Engineer: The target is the OmpR/PhoB-type domain-containing protein from Nitrobacteraceae, possibly one domain of it.
Target sequence: MSVDLLLPNEWAVRGAQRDVVAAFLDAPGGALSYPDLAALICPTAKPKSQIVIARRHVRELRAKLGHLGVAIHARWGEGYEMPAASREIIRDAIEKRLAA
The starting binder is an antibody Fv, heavy chain (HC) and light chain (LC), each numbered straight along its sequence.
Starting design: VH: QVQLVETGGGLVQPGGSLRLSCEASEITFSGYLQTWVRQAPGKGLEWVSLILTDGTISLSDSLKGRFTVSRDNSKNTMNLEMNSLRAGDTAVYYCARGTYIGNSGKVVWGQGTTVTVSS VL: AIQLTQSPSSLSASVGDRVTITCQATHDNGADVNWYQQKPGKAPKLLIYDDNRFQTGVPSRFSGSGFGTTFTFTISSLQPEDIATYFCHQDPFPEEIFGPGTKVEIK

This is the structural model for those sequences.
């Protein structure tokens, strides 16, 4: 869990989803595998359930962040990737909050 | 530019066997999954098999026991061994390589090879 | 296992018409839906991925949307070159799943 991640409150990104956003920002190439996501969201769930839960969380994040131009792309068979442009949007928003 | 070419299709009698091959133009596409999909005349797309990026193989339950899929990374090929062929296996067989990750990812399909199972 | 259905199975429309195709999943497994176009004698071509994102070079008249188990594909103004069969598709993992297809023709 990243304690220094300060997202705008209006994004309504909280709990495990906040940790997922932080992980996308820190991940090489912005890529998280299904196991990476499961470890953040549902570490004790069965492997089959972990994939479904991870997918649903990503869909919720897209709904919360999409209006900002933030994308999260499927990496078929592996997980997801947040493009560099999307990661910069989030970093810029965090920097503005810290400067305030 | 990645190109996929399927070979090995043809006419075969029921109960016969065929080996299809899919050759990719580049060997370095680790990080992509590879798939066989077939399409019977006038019908929709039917998944046959999948090789995940880690090499794990998944095959359609209805085809297990008759079909086997393998990959040879040194030859940059994926193969489909088809045994005990039936009329219902008549189709165009496509190989595809795909993941989509922003502008860097691509989904690529071959042009297909036709398998006809007929007495 | 998850199944995809599509409606209608076929349609005939005039040039310039709005065309809408619906894809329905039997339950919500969280997977994105993608849309393929297949012209006669050709391999399928990916048009829409991750529900609503365009492959490079796809005309803006194509769009996708959806939530949960219901997904839609729209051609805002049908053109003669859009005659094809359209398939919905879910991300492969562990299985690759296609809808049965919707054949689109010009009146």
């Amino acid at each position: 869990m990243s304690v220094d991640l300060l997202l705008p409150n209006e994004w309504a990104v909280r709990g495990a989803q906040r940790d997922v956003v932080a992980a996308f920002l820190d991940a090489p190439g912005g890529a998280l595998s299904y196991p990476d996501l499961a470890a953040l969201i549902c570490p004790t769930a069965k492997p089959k359930s972990q994939i479904v839960i991870a997918r649903r969380h990503v869909r919720e994040l897209r709904a919360k962040l999409g209006h900002l131009g933030v994308a999260i792309h499927a990496r078929w068979g592996e997980g997801y990737e947040m493009p560099a442009a999307s990661r910069e949007i989030i970093r810029d928003a965090i920097e503005k909050r810290l400067a305030a | 530019q990645v190109q996929l070419v399927e070979t090995g299709g043809g006419l075969v009698q029921p109960g016969g066997s065929l080996r299809l091959s899919c050759e990719a133009s580049e060997i370095t596409f680790s990080g992509y999954l590879q798939t066989w999909v077939r399409q019977a005349p006038g019908k929709g797309l039917e998944w046959v098999s999948l090789i995940l990026t880690d090499g794990t193989i998944s095959l359609s339950d209805s085809l297990k026991g008759r079909f086997t899929v393998s990959r040879d990374n040194s030859k940059n090929t994926m193969n489909l061994e088809m045994n005990s062929l039936r009329a219902g296996d008549t189709a165009v067989y496509y190989c595809a390589r795909g993941t989509y990750i922003g502008n860097s990812g691509k989904v690529v399909w071959g042009q297909g090879t036709t398998v006809t199972v007929s007495s | 296992a998850i199944q995809l259905t599509q409606s209608p199975s076929s349609l005939s429309a005039s040039v310039g018409d709005r065309v809408t195709i619906t894809c329905q999943a039997t339950h919500d497994n969280g997977a994105d839906v993608n849309w393929y176009q297949q012209k006669p004698g050709k391999a399928p071509k990916l048009l829409i991925y991750d529900d609503n994102r365009f492959q490079t070079g796809v005309p803006s008249r194509f769009s996708g949307s959806g939530f949960g188990t219901t997904f839609t594909f729209t051609i805002s103004s049908l053109q003669p070159e859009d005659i094809a069969t359209y398939f919905c598709h879910q991300d492969p993992f562990p299985e690759e799943i296609f809808g049965p297809g919707t054949k689109v023709e010009i009146k």

Analyst: The structures here, and every effect on binding we discuss, are computed by a prediction model; none has been measured in a laboratory.

Engineer: Take HC Y100M together with LC G30P. Y100, in CDR-H3, only grazes the target's H73, A74, R75 and W76; G30, in CDR-L1, skims its R55, R56 and R59. If we make both substitutions, do we lose affinity?

Analyst: Yes, predicted affinity falls sharply, and the model no longer settles on a clear binding pose. Proline may stiffen the CDR-L1 backbone, but the two changes came together, so neither can be blamed alone. The starting design stays the reference.

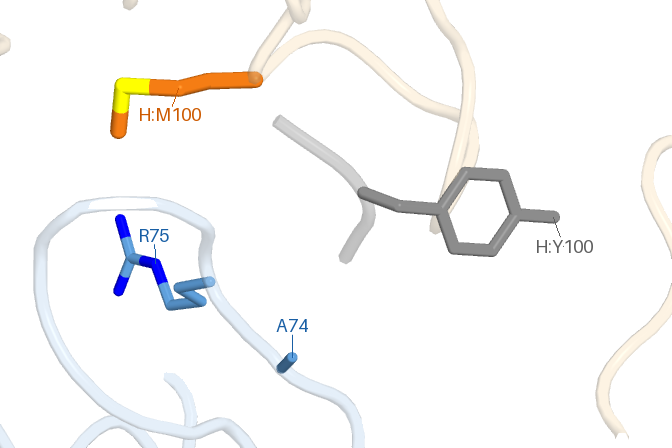
Close-up of HC Y100M laid onto the earlier design's pose, with the old side chain gray, the new one orange and the target's A74 and R75 blue. These views use one predicted model apiece and draw its polar contacts as dashes; a bond that most other predictions lack is treated as absent in the text.

Engineer: Next, HC G105R alone. G105 is in CDR-H3 and has no lasting contact with the target. Assuming this design were built, would it beat the reference at binding?

Analyst: Probably not; it is predicted to fall far short, again without a trustworthy pose. A likely reason is size: a long, charged side chain replaces a residue that has none, in a loop close to the target. The reference is unchanged.

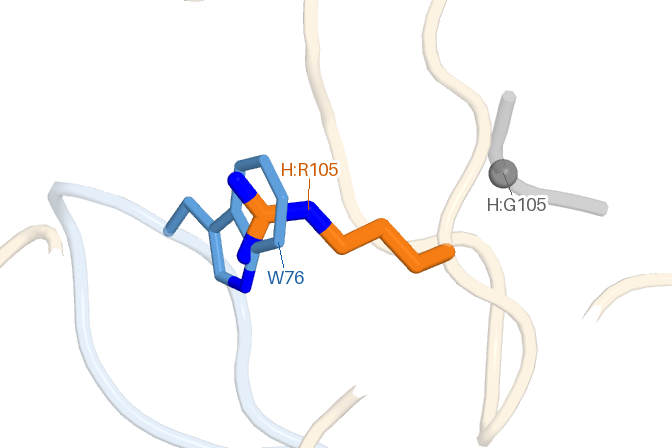
Close-up of HC G105R laid onto the earlier design's pose, with the target's W76.

Engineer: How is binding affected by LC P92V? P92, in CDR-L3, lies against the target's W76, and its backbone hydrogen-bonds with the backbone of G77.

Analyst: Negatively, and by a large margin in the prediction. No reliable placement of the binder emerges. Valine is also greasy, so lost hydrophobicity is an unlikely cause; proline's rigidity may be what holds this loop in shape. P92 stays.

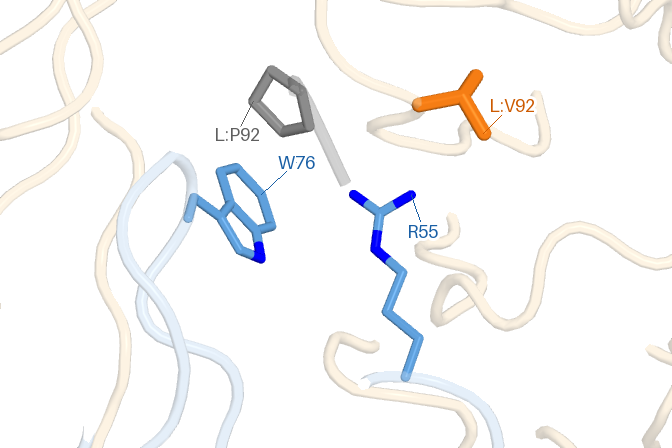
Close-up of LC P92V laid onto the earlier design's pose, with the target's R55 and W76.

Engineer: Now a pair on the light chain, N34K and F93W. N34, in CDR-L1, touches the target's W76. F93, in CDR-L3, sits among Y34, I51 and G77, and its backbone hydrogen-bonds to R55. Is complex formation favoured or disfavoured?

Analyst: Strongly disfavoured, by prediction, with the pose left uncertain. Lysine adds positive charge near a surface rich in arginine, and tryptophan is bulkier than phenylalanine. Either could be responsible; this design can't separate them. Neither is kept.

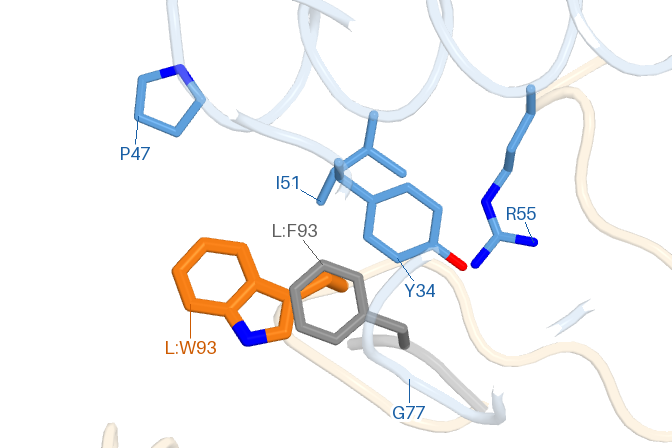
Close-up of LC F93W, with the target's Y34, P47, I51, R55 and G77.

Engineer: Another pair: HC G102Y and LC D50E. G102, in CDR-H3, barely reaches the target's H73. D50, in CDR-L2, forms a salt bridge with R62, and its side chain hydrogen-bonds to the backbone of A74. Does the pair help or hurt?

Analyst: It helps; binding is predicted to be better. Y102 now rests against the target's H73 and E81. E50 keeps both of D50's contacts and adds a hydrogen bond and packing to H73. The added reach of both side chains plausibly explains the gain, though their shares are unknown. Both substitutions carry forward into a new reference.

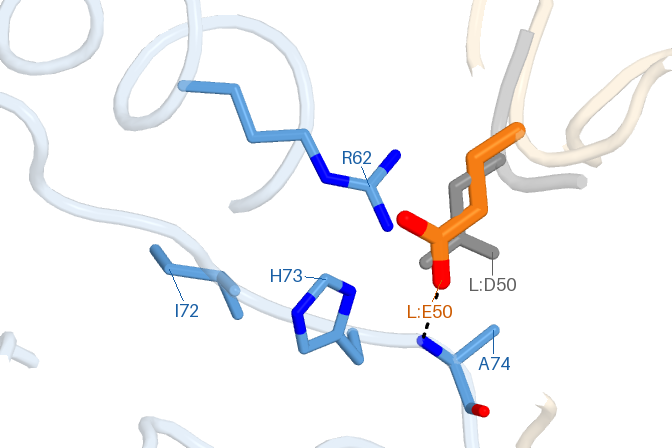
Close-up of LC D50E, with the target's R62, I72, H73 and A74.

Engineer: From that reference, LC D32S. D32, in CDR-L1, makes salt bridges with the target's R59 and R62. Is the substitution favourable or unfavourable for binding?

Analyst: Unfavourable, with a large predicted loss and no dependable pose. Serine is polar but uncharged, so it can't replace the aspartate's ionic pairing with two arginines. D32 stays.

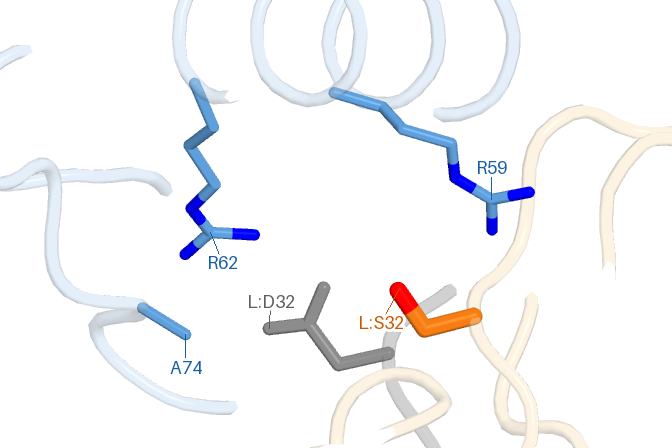
Close-up of LC D32S, with the target's R59, R62 and A74.

Engineer: If we make HC L33K and LC D91S together, do we lose affinity? L33, in CDR-H1, packs against the target's W76; D91, in CDR-L3, both hydrogen-bonds to W76 and lies against it.

Analyst: Yes, a great deal of it, according to the model, which can't place this design with confidence. Lysine puts a charge where a greasy side chain met an aromatic one, and serine is smaller than aspartate and uncharged. The pair leaves their separate effects open, and the reference holds.

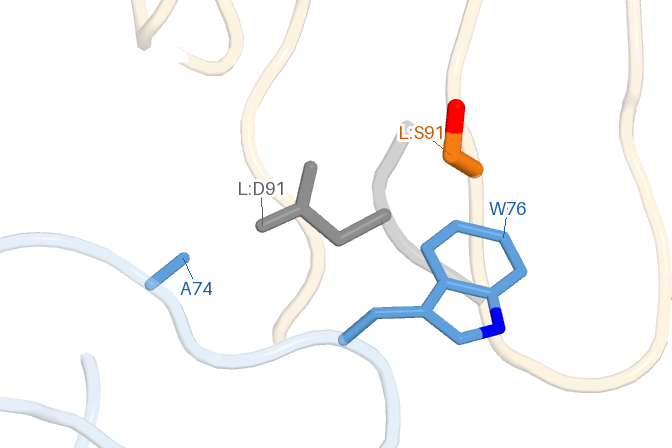
Close-up of LC D91S, with the target's A74 and W76.

Engineer: Then LC F93Y alone. In the current reference, F93 packs against the target's Y34, I51 and G77. Would this design beat the reference?

Analyst: Most likely, yes; it is predicted to bind better. Y93 keeps all three contacts, and its backbone now hydrogen-bonds to the target's R55. Elsewhere, LC L46 gains contact with W76, and the backbone of LC D91 also bonds to R55. Tyrosine keeps the aromatic ring, which probably preserves the packing; the contacts show no direct role for its added hydroxyl. F93Y joins the reference.

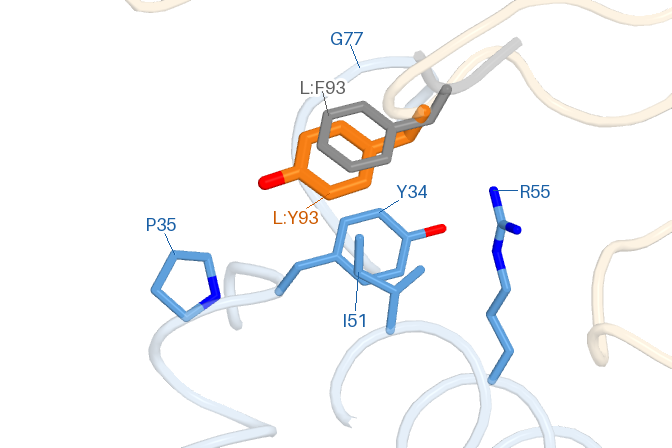
Close-up of LC F93Y, with the target's Y34, P35, I51, R55 and G77.

Engineer: How is binding affected by LC D32F with LC N34G? D32 still pairs with the target's R59 and R62, and N34 still touches W76.

Analyst: Negatively, with a large predicted drop. F32 finds new packing against the target's R62, A74 and Y80, while G34 makes no steady contact. The new packing apparently doesn't repay the lost charge pairing, though losing N34 may contribute too. Both original residues remain.

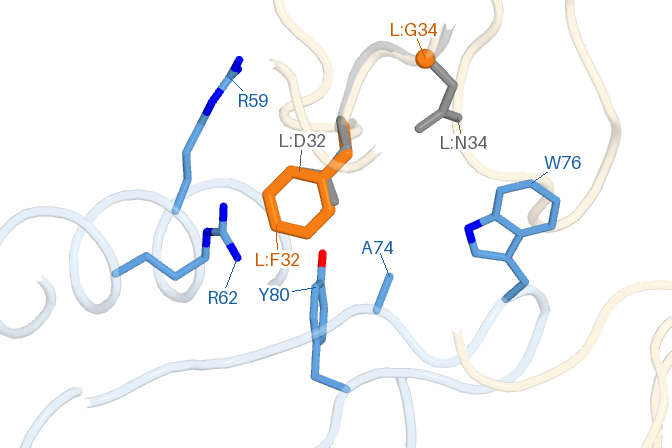
Close-up of LC D32F and N34G, with the target's R59, R62, A74, W76 and Y80.

Engineer: Is complex formation favoured or disfavoured by HC L33I? L33 packs against the target's W76.

Analyst: Disfavoured: the prediction is plainly worse, though not drastically so. I33 still meets W76, but LC L46 loses its contact there and the backbone of LC D91 loses its bond to R55. Isoleucine is just as greasy but branches differently, so shape may be the issue. L33 stays.

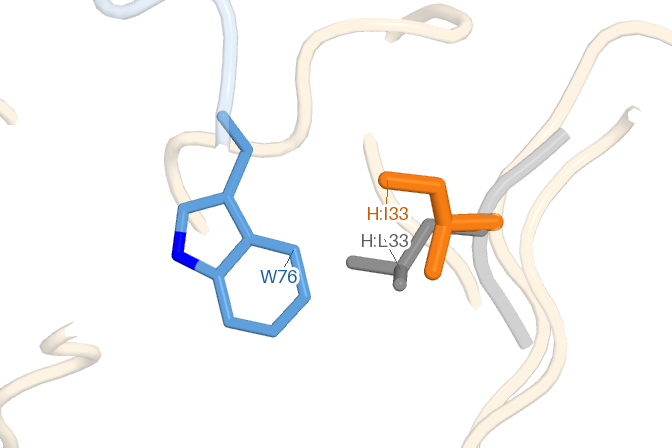
Close-up of HC L33I, with the old binder laid onto the new pose and the target's W76.

Engineer: And HC L33K on its own, at that same contact with W76: does it help or hurt?

Analyst: It hurts badly, by prediction, and the pose becomes unreliable. This isolates the lysine seen earlier in a pair: here it is enough to cause a large loss by itself. A charged side chain seems poorly suited to the place where leucine meets the target's tryptophan. The reference stands.

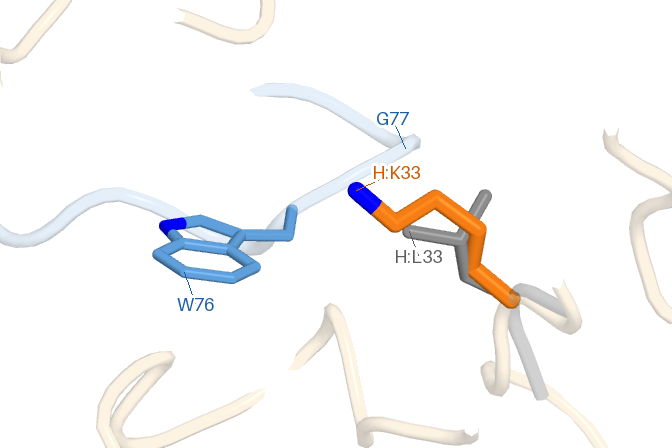
Close-up of HC L33K laid onto the earlier design's pose, with the target's W76 and G77.

Engineer: Is LC N29M favourable or unfavourable? N29, in CDR-L1, comes only lightly against the target's V52 and R55.

Analyst: Unfavourable; binding is predicted to be worse. Yet M29 packs properly against the target's V52, a greasy partner for a greasy side chain. The contacts don't explain the loss, so N29 is kept without a firm reason.

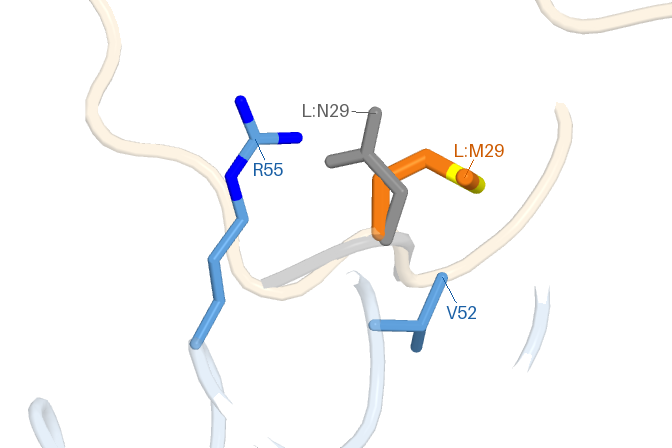
Close-up of LC N29M, with the target's V52 and R55.

Engineer: If we combine HC L33R with HC L52A, do we lose affinity? L33 packs against the target's W76, and L52, in CDR-H2, against G77.

Analyst: Yes, the predicted loss is large, and no clear pose survives. Arginine brings a positive charge to position 33, as lysine did, which may be reason enough. Whether trimming L52 to alanine also harms binding isn't isolated. Both leucines stay.

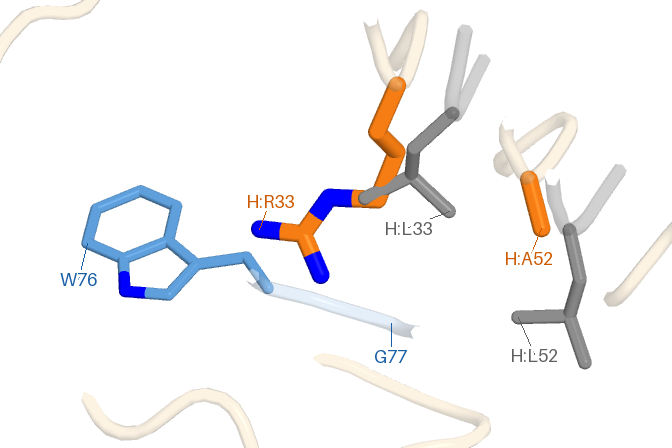
Close-up of HC L33R and L52A, with the target's W76 and G77.

Engineer: Assuming HC G98P and LC D91Y were built together, would the design beat the reference? G98, in CDR-H3, just brushes the target's W76. D91 packs against W76 and hydrogen-bonds to it, while its backbone bonds to R55.

Analyst: Probably not; it is predicted to fall far short. Y91 still packs against W76 but loses both hydrogen bonds, and P98 has no steady contact. HC L52, HC V107 and LC A31 also lose their packing on the target. Tyrosine's bulk may disturb the fit, but the proline could be equally to blame. Neither is adopted.

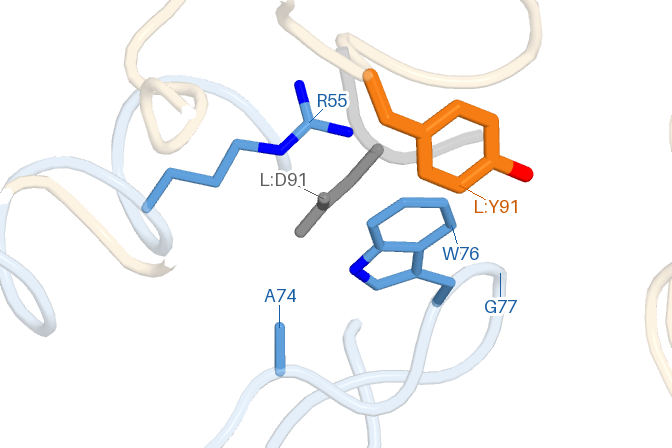
Close-up of LC D91Y, with the target's R55, A74, W76 and G77.

Engineer: How is binding affected by HC Y100H? In the reference, Y100 has only glancing contact with the target's A74, R75 and W76.

Analyst: Positively; the prediction is better. H100 packs against the target's R75, and HC L33 now reaches G77 as well as W76, although the backbone of LC A31 gives up a bond to R59. Histidine's smaller ring may fit more closely here. Y100H is carried forward.

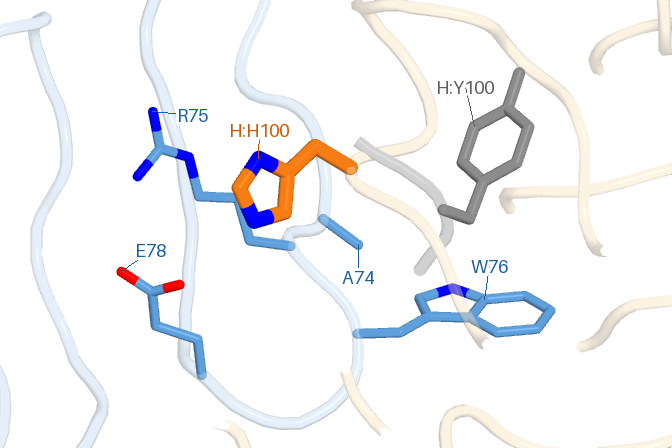
Close-up of HC Y100H, with the target's A74, R75, W76 and E78.

Engineer: With that in the reference, is complex formation favoured or disfavoured by HC Y102R? Y102 packs against the target's H73, E81 and P83.

Analyst: Strongly disfavoured, by prediction. R102 does form a salt bridge with the target's E81, and LC D28 and D51 pick up salt bridges with R56 and R59. But Y102's packing is gone, as are HC L33's contact with G77 and D28's salt bridge with R59. The aromatic surface probably matters more here than the added charge. Y102 stays.

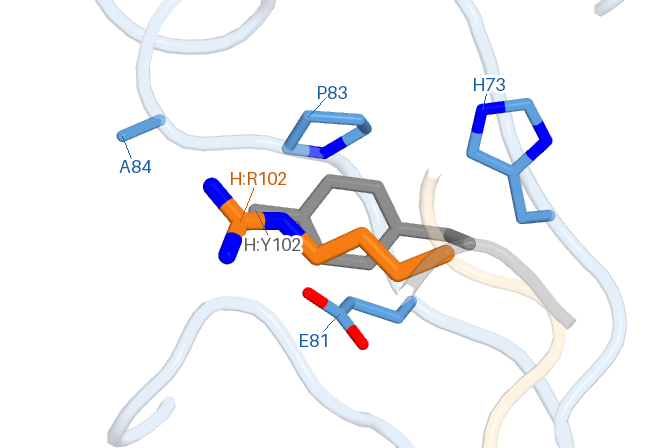
Close-up of HC Y102R, with the target's H73, E81, P83 and A84.

Engineer: Which design is best overall, then?

Analyst: The one carrying HC Y100H, HC G102Y, LC D50E and LC F93Y, predicted to bind far better than the starting design.
Final design: VH: QVQLVETGGGLVQPGGSLRLSCEASEITFSGYLQTWVRQAPGKGLEWVSLILTDGTISLSDSLKGRFTVSRDNSKNTMNLEMNSLRAGDTAVYYCARGTHIYNSGKVVWGQGTTVTVSS VL: AIQLTQSPSSLSASVGDRVTITCQATHDNGADVNWYQQKPGKAPKLLIYEDNRFQTGVPSRFSGSGFGTTFTFTISSLQPEDIATYFCHQDPYPEEIFGPGTKVEIK

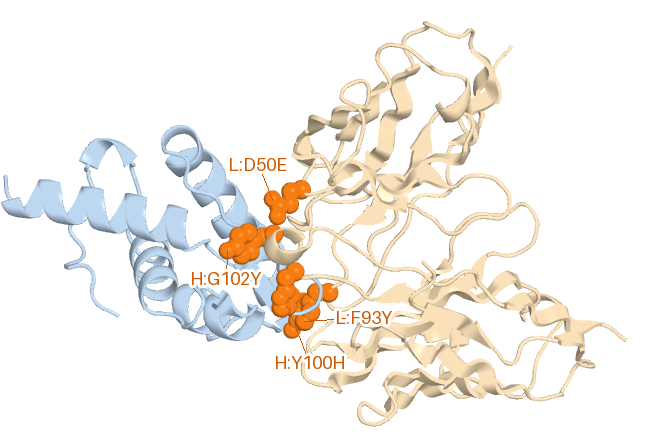
The whole final complex, with the target pale blue, the binder pale orange and the side chains that differ from the start shown as orange spheres.

Engineer: What does this target want from a binder?

Analyst: The predictions favour a greasy, well-shaped pocket around the target's W76, flanked by acidic side chains for its arginines. At HC 33, keep leucine: isoleucine is worse and lysine far worse. LC P92 also belongs at W76, and even valine fails there. Keep LC D91 too, though its replacements were only tried in pairs.

For the arginines, LC D32 faces R62 and should stay acidic, since serine alone loses heavily. LC E50 also pairs with R62 and reaches H73; its longer acid arrived in a winning pair, so its own share is unproven.

Aromatic rings suit two more places: tyrosine at LC 93, against Y34, I51 and G77, and tyrosine at HC 102, against H73, E81 and P83. Histidine is favoured at HC 100, beside R75.

Avoid positive charge at HC 33 and HC 102, and avoid arginine at HC G105. Be wary of filling LC N29 with a greasy side chain: a new contact doesn't guarantee better predicted binding.